The surface the binder covers belongs to a bacterial SWIM zinc finger family protein and spans a strand edge, several helices and the loops around them. The binder is an 88-residue minibinder that meets it with a strand and helices of its own. All structures and binding effects here are model predictions, and experiments might show otherwise.

Target sequence: MEVWQKKYLVSPYLLSLNEAQVIQLDQEGADGQGWEFYSNGHIMKAAVFRNQISGKVADGSHFHFVRIRAEEQEIMASCTCNQEGYLCKHIVALLYSWIYDREEFLNVETSLQKLQELPKKELIAIIGRMIQYDPQNIDYFDNSFNDAFDDAINGF

Starting binder, the first running best: GRFVRIRLNNFDDEDEAERRAEIVKAAVKTHVERMVRKLKRSGSARLRKHIEKFIAFLRREAAELDESQADLAEVFREKAEQLEEALR

A model of the two together, with the target as the first chain:
Amino acid sequence: MEVWQKKYLVSPYLLSLNEAQVIQLDQEGADGQGWEFYSNGHIMKAAVFRNQISGKVADGSHFHFVRIRAEEQEIMASCTCNQEGYLCKHIVALLYSWIYDREEFLNVETSLQKLQELPKKELIAIIGRMIQYDPQNIDYFDNSFNDAFDDAINGF
Amino acid sequence: GRFVRIRLNNFDDEDEAERRAEIVKAAVKTHVERMVRKLKRSGSARLRKHIEKFIAFLRREAAELDESQADLAEVFREKAEQLEEALR
Repeated sequence: MEVWQKKYLVSPYLLSLNEAQVIQLDQEGADGQGWEFYSNGHIMKAAVFRNQISGKVADGSHFHFVRIRAEEQEIMASCTCNQEGYLCKHIVALLYSWIYDREEFLNVETSLQKLQELPKKELIAIIGRMIQYDPQNIDYFDNSFNDAFDDAINGF
Repeated sequence: GRFVRIRLNNFDDEDEAERRAEIVKAAVKTHVERMVRKLKRSGSARLRKHIEKFIAFLRREAAELDESQADLAEVFREKAEQLEEALR
């Protein structure tokens, strides 16, 4: 793969995140608990897609889904733990995983490129399974959704 | 969707840069203390790898900081040395 193509597989806004930024967020927003969760191996299903990372964070008997989008001067993050408007330890744990274990993230862009090699009927079957799991995904069959999807490929 | 928005980089303001440097210094000191404590408890190969990555980060950043942030650079170098000693 050419260097140019590798440059655009992962956003420089994610690549520029560093340990000091994450440590500061942990101290200010999670009292160091993000590092505890990360260092104890609670992160699963980590994935990167251009400027976004996502993962599952185990917390006792619960799983929390974390999504983080990096922009030029900010990050936008959500977690299903019901911490509205607050940075939580689960978000920080995923940030640590990105900082230290970046190579373990599944690259979604690469995975999508491999889909081009599948027969059409297998692609339709994959889409069918996605709709079976979450019926709201049928909304992507609308042409207006197709345009929004192309524009929002770097977002939620 | 419900999300939190976190500003990572503020525009340069001498008072803000100084305040951020103090926050970063305190956070790094606390984090190193946590790493050393965990290393003494269980010293796993995974933890040692993370500490080595963090040492490399601290030393690289200390070399890149300019004279206006010399105090921050010194803290980074001091903490890198502390971690190197703890790994021995």

The first variant swaps binder Arg5 to His, Ile6 to Phe and Leu8 to His. On the target, Arg5 touches Met76 and forms a salt bridge with Glu74, Ile6 rests against Leu25, Ile75 and Leu87, and Leu8 meets Leu17 and residues 73 to 75. The model says the trio weakens the interface. Phe6 and His8 keep their backbone hydrogen bonds, but His5 loses Glu74. The missing salt bridge is a plausible cause, though no swap is tested alone. The start remains the running best.

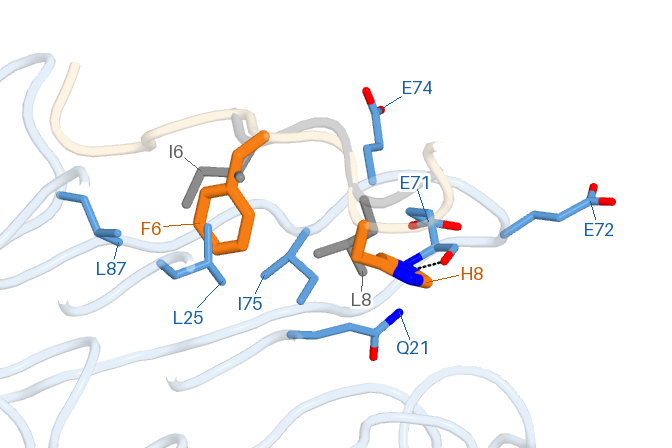
Leu8 to His and Ile6 to Phe near target Leu25, Glu74, Ile75 and Leu87, with old side chains gray, new ones orange and target residues blue. Only one of the repeated predictions is pictured each time, with dashes for its possible hydrogen bonds; some don't hold up in repeat predictions, and the text doesn't count them.

Next is Arg2 to Gln, in a binder loop where the arginine pairs with target Glu84. Relative to the running best, this makes an equivalent binder in the prediction. Gln2 still touches Glu84 without the salt bridge, so that charge pair seems dispensable. The swap is not kept.

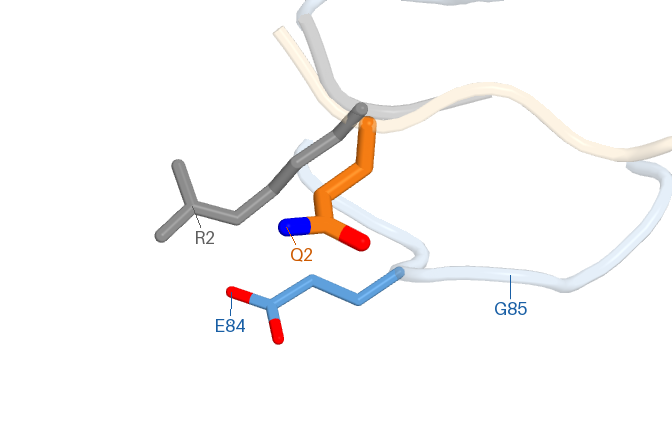
Arg2 to Gln beside target Glu84 and Gly85.

Arg7 to Ala shortens a binder strand residue that hydrogen bonds to target Gln73. Note: the swap is expected to weaken the complex greatly. Ala7 only grazes Gln73 and Glu74, probably because a methyl group offers neither the reach nor the hydrogen bond donors of arginine. Arg7 stays.

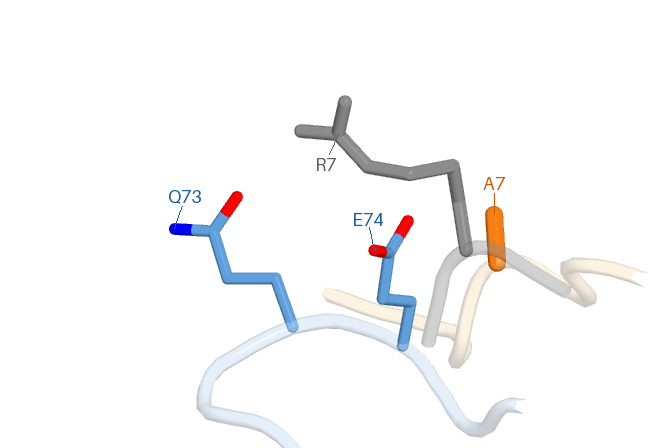
Arg7 to Ala with target Gln73 and Glu74.

Ile6 to Met returns to the binder strand position facing target Leu25, Ile75 and Leu87. Introduce it and the model gives no real shift in binding. Met6 keeps those partners and the backbone hydrogen bond to Ile75, suggesting that this nonpolar patch accepts more than one shape. Ile6 is retained.

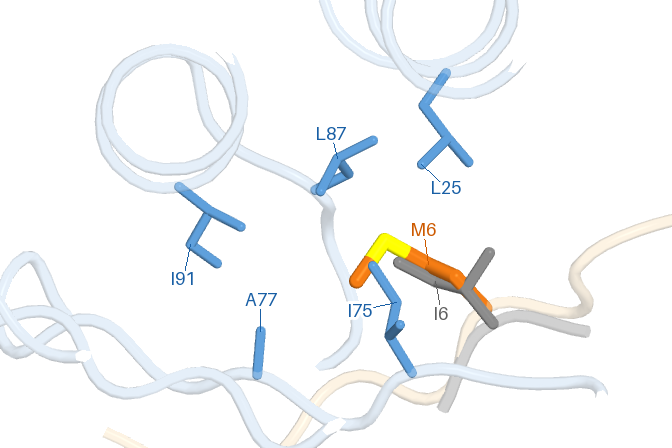
Ile6 to Met among target Leu25, Ile75 and Leu87.

Val4 to Ile enlarges a binder strand residue that touches target Ala77, Gly85 and Tyr86, with a backbone hydrogen bond to Ala77. Predicted outcome: a gain of affinity. Ile4 preserves that bond and trades Tyr86 for Leu87. The extra carbon likely extends the nonpolar packing while the branched side chain still suits a strand. This becomes the running best.

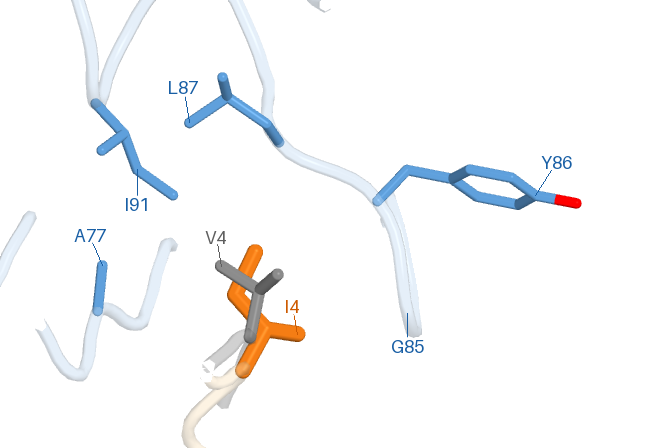
Val4 to Ile near target Ala77, Tyr86 and Leu87.

In the binder's first helix, Ala27 to Thr changes a residue now lying against target Gln24. In the model, it appears to compromise binding severely. Thr27 touches target Ile23 and hydrogen bonds to Gln27, while binder Arg34 loses its bond to that glutamine and other helix contacts rearrange. The spot may be too tight for a branched side chain, so Ala27 stays.

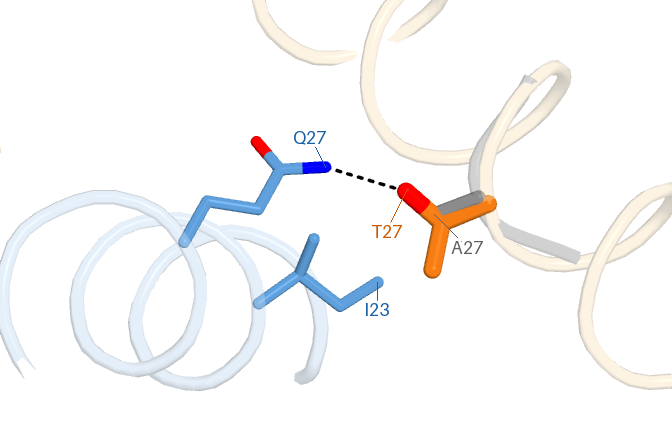
Ala27 to Thr with target Ile23 and Gln27, the old binder laid onto the new pose.

Phe57 to Gln, in the binder's second helix, replaces a ring that contacts target Asn18, Glu19 and Ala20. The model says this weakens the interface sharply. The variant cannot be placed reliably, so there are no new contacts to read. A broad aromatic face may be needed to seat this helix. The swap is dropped.

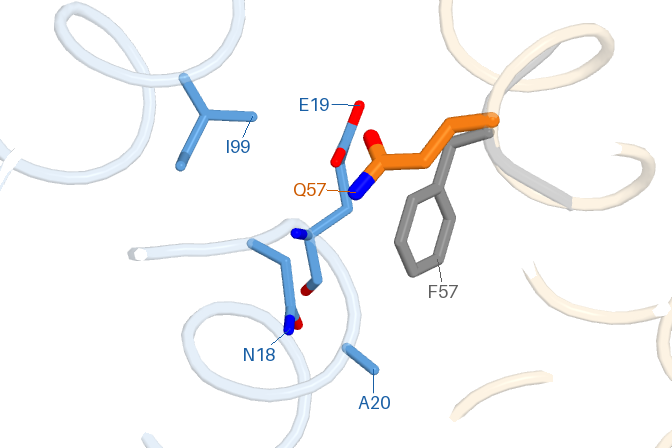
Phe57 to Gln near target Asn18, Glu19, Ala20 and Ile99, the variant laid onto the earlier pose.

Lys38 to Leu alters a first-helix binder residue that touches target Ser39 and hydrogen bonds to Asn40. Against the running best, it makes a much poorer predicted binder. Leu38 hardly reaches either partner, and binder Leu8, His31 and Arg34 lose contacts too. This polar spot probably prefers a long hydrogen bond donor. Lys38 remains.

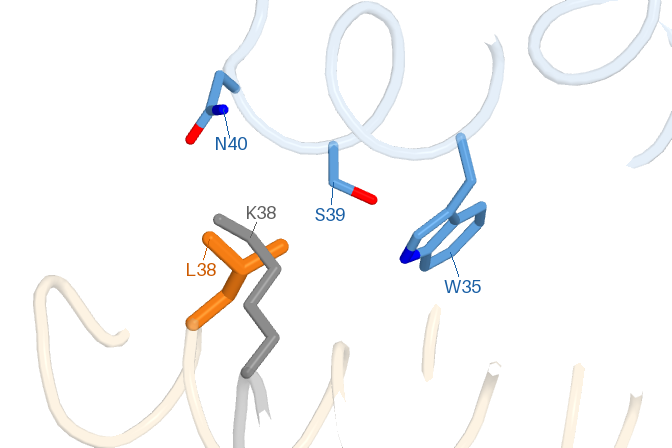
Lys38 to Leu with target Trp35, Ser39 and Asn40.

His31 to Tyr sits on the same binder helix, where the histidine nestles among target Ile23, Trp35 and Tyr96. The complex is expected to be far weaker. The model finds no dependable placement, so any explanation is tentative, but the longer tyrosine may not fit between these bulky neighbors. His31 is kept.

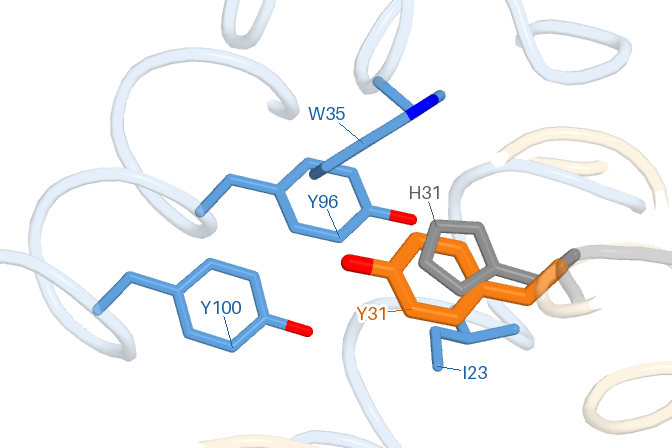
His31 to Tyr among target Ile23, Trp35, Tyr96 and Tyr100, the variant laid onto the earlier pose.

Another variant combines binder Phe3 to Ile, Ile4 to Val and Lys38 to Glu. On the target, Phe3 covers Arg67 and residues 76 to 78, Ile4 touches Ala77, Gly85 and Leu87, and Lys38 meets Ser39 and Asn40. Together they bring a decline in predicted binding. Ile3 keeps only Met76 and picks up Phe156, Val4 gives up Leu87, and Glu38 turns to Trp35. Undoing the earlier gain at position 4 probably contributes, but the effects cannot be separated. None is carried forward.

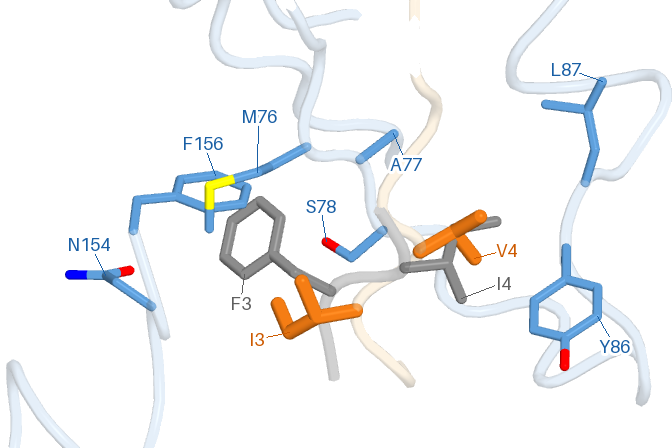
Ile4 to Val and Phe3 to Ile near target Met76, Ala77, Tyr86, Leu87 and Phe156.

Ala17 to Lys and Arg20 to Tyr, in the binder's first helix, come with Phe76 to Lys in its third. None of the old residues touches the target consistently. The predicted outcome is higher affinity. Tyr20 now lies against target Asn18 and Ala20, Lys76 forms a salt bridge with Glu19, and Lys17 still has no regular partner. Widening the footprint here may help, though no single swap can take the credit. All three enter the running best.

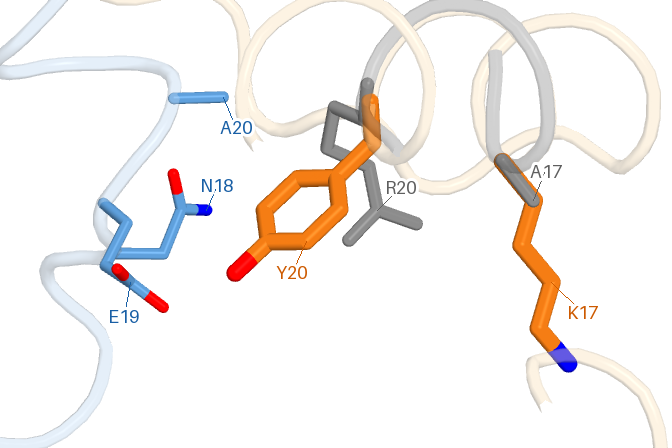
Arg20 to Tyr and Ala17 to Lys near target Asn18, Glu19 and Ala20, the old binder laid onto the new pose.

Arg19 to Lys changes a first-helix binder residue that just brushes target Gln24. Computationally, it appears neutral. Lys19 is equally peripheral and carries the same charge, which likely explains the indifference. Arg19 stays.

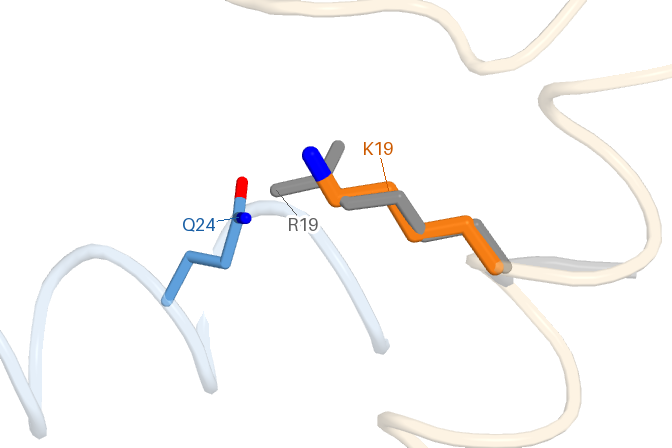
Arg19 to Lys beside target Gln24.

Leu8 to Val and Asn10 to Asp, in the loop after the binder's strand, are joined by Phe54 to Asn in its second helix. On the target, Leu8 touches Gln21, Gln73 and Glu74, Asn10 hydrogen bonds to Gln21, and Phe54 leans on Trp35 and Tyr100. The model says the set weakens the interface. Val8 loses Glu74, Asp10 bonds to Gln73 instead, and Asn54 only skims Trp35 and Tyr38. Lost aromatic packing is a reasonable suspect, but it is not isolated. The set is discarded.

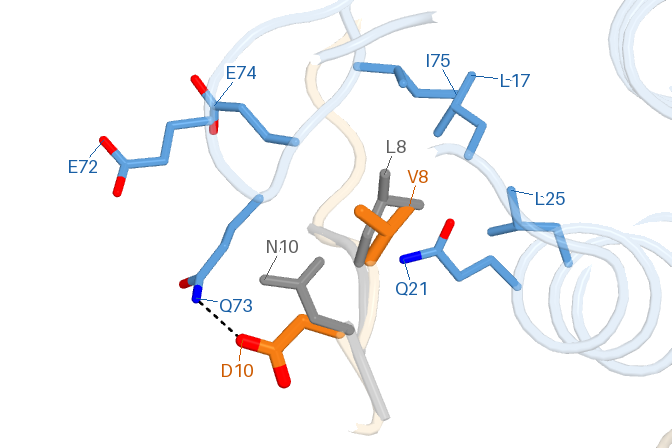
Leu8 to Val and Asn10 to Asp near target Gln21, Gln73 and Glu74.

Phe57 to Trp revisits the binder ring that by now touches target Glu19, Ile99 and Tyr100. Relative to the running best, it makes a better predicted binder. Trp57 holds Glu19 and Tyr100 and adds a hydrogen bond to the Ile99 backbone. Indole supplies both a flat face and an NH donor, and the glutamine result suggests that a donor alone is not enough. This is the new running best.

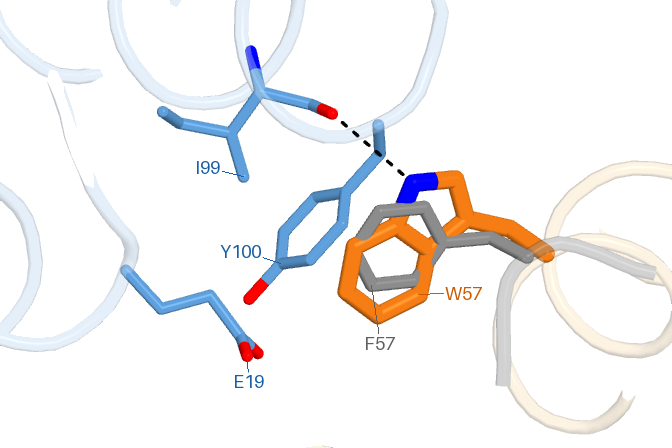
Phe57 to Trp with target Glu19, Ile99 and Tyr100.

Tyr20 to Leu replaces the binder ring lying on target Asn18 and Ala20. The swap is expected to leave the complex about unchanged. Leu20 touches only Ala20, so the ring and its Asn18 contact seem optional. Tyr20 is retained.

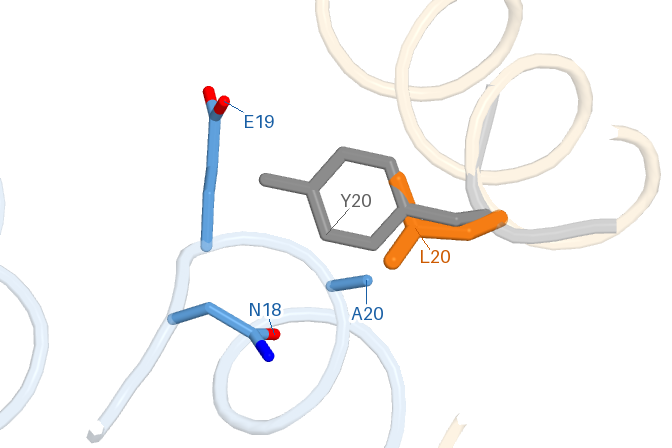
Tyr20 to Leu near target Asn18, Glu19 and Ala20.

Binder Ile23 to Leu reshapes a first-helix residue in contact with the target's Ala20, Ile23 and Gln24. Make this swap and modelled binding holds steady. The leucine keeps the same partners, presumably because its size and nonpolar character match. The isoleucine stays.

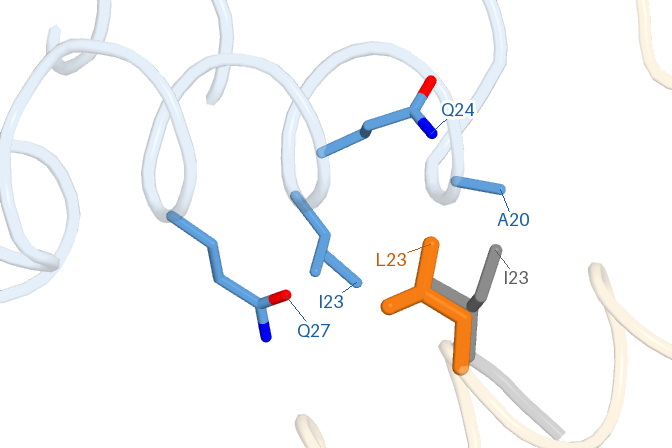
Binder Ile23 to Leu with target Ala20, Ile23, Gln24 and Gln27.

Arg2 to Asn changes the binder loop residue that now only skirts target Ala77 and Ser78. Predicted outcome: no appreciable change in affinity. Asn2 is just as loosely engaged, so the charge seems to add little. The swap is not adopted.

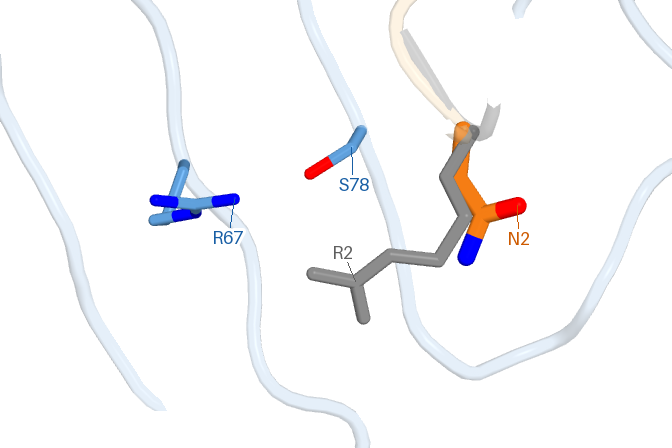
Arg2 to Asn near target Arg67 and Ser78.

Arg2 to Leu puts a nonpolar side chain at that same fringe of target Ala77 and Ser78. In the model, it appears neutral. Leu2 scarcely meets either residue, which fits a position too peripheral for its chemistry to matter. Arg2 remains.

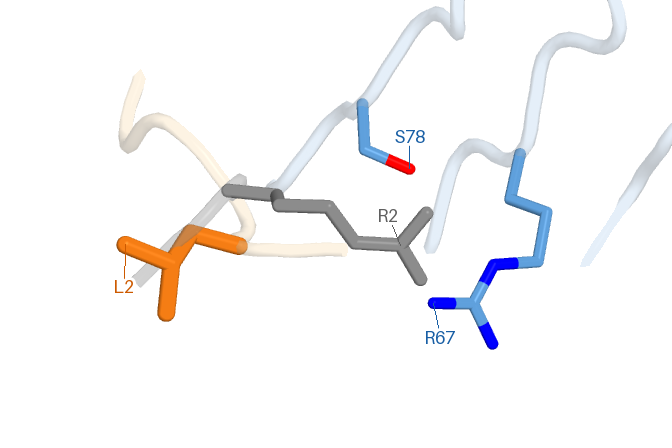
Arg2 to Leu near target Arg67 and Ser78.

The overall best carries Val4 to Ile, Ala17 to Lys, Arg20 to Tyr, Phe57 to Trp and Phe76 to Lys. It is predicted to bind far better than the start, with a confidently modelled interface.

Final binder: GRFIRIRLNNFDDEDEKERYAEIVKAAVKTHVERMVRKLKRSGSARLRKHIEKFIAWLRREAAELDESQADLAEVKREKAEQLEEALR

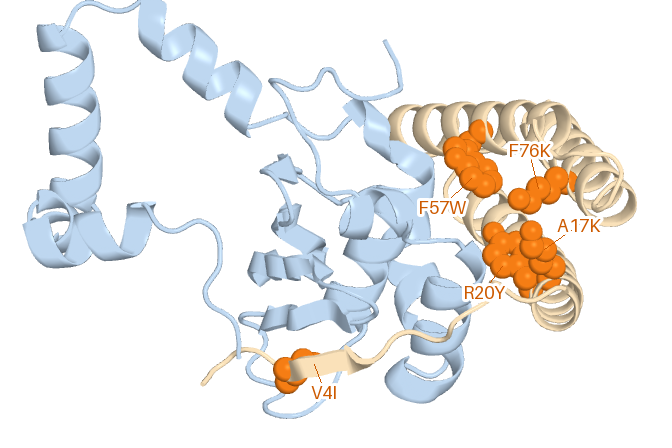
The final complex, with the target pale blue, the binder pale orange and side chains that differ from the start as orange spheres.

The predictions favor a binder strand whose backbone pairs with target Gln73, Ile75 and Ala77, with isoleucine at binder position 4 and isoleucine or methionine at 6 covering the patch around target Leu87. They favor arginine over alanine at 7, although Arg7 has no steady contact in the final model. On the binder's helices they prefer a small residue at 27, histidine at 31, lysine at 38 for target Asn40, and an aromatic ring at 57, best of all tryptophan, against target Glu19 and Tyr100.

Binder Phe3, Arg5, Leu8, Phe54 and the Lys76 salt bridge also look useful, but that evidence comes only from combined swaps. Positions 2, 19, 20 and 23 tolerate the alternatives tried. The model most disfavors added bulk at 27 or 31, a stub at 7, leucine at 38 and loss of the ring at 57.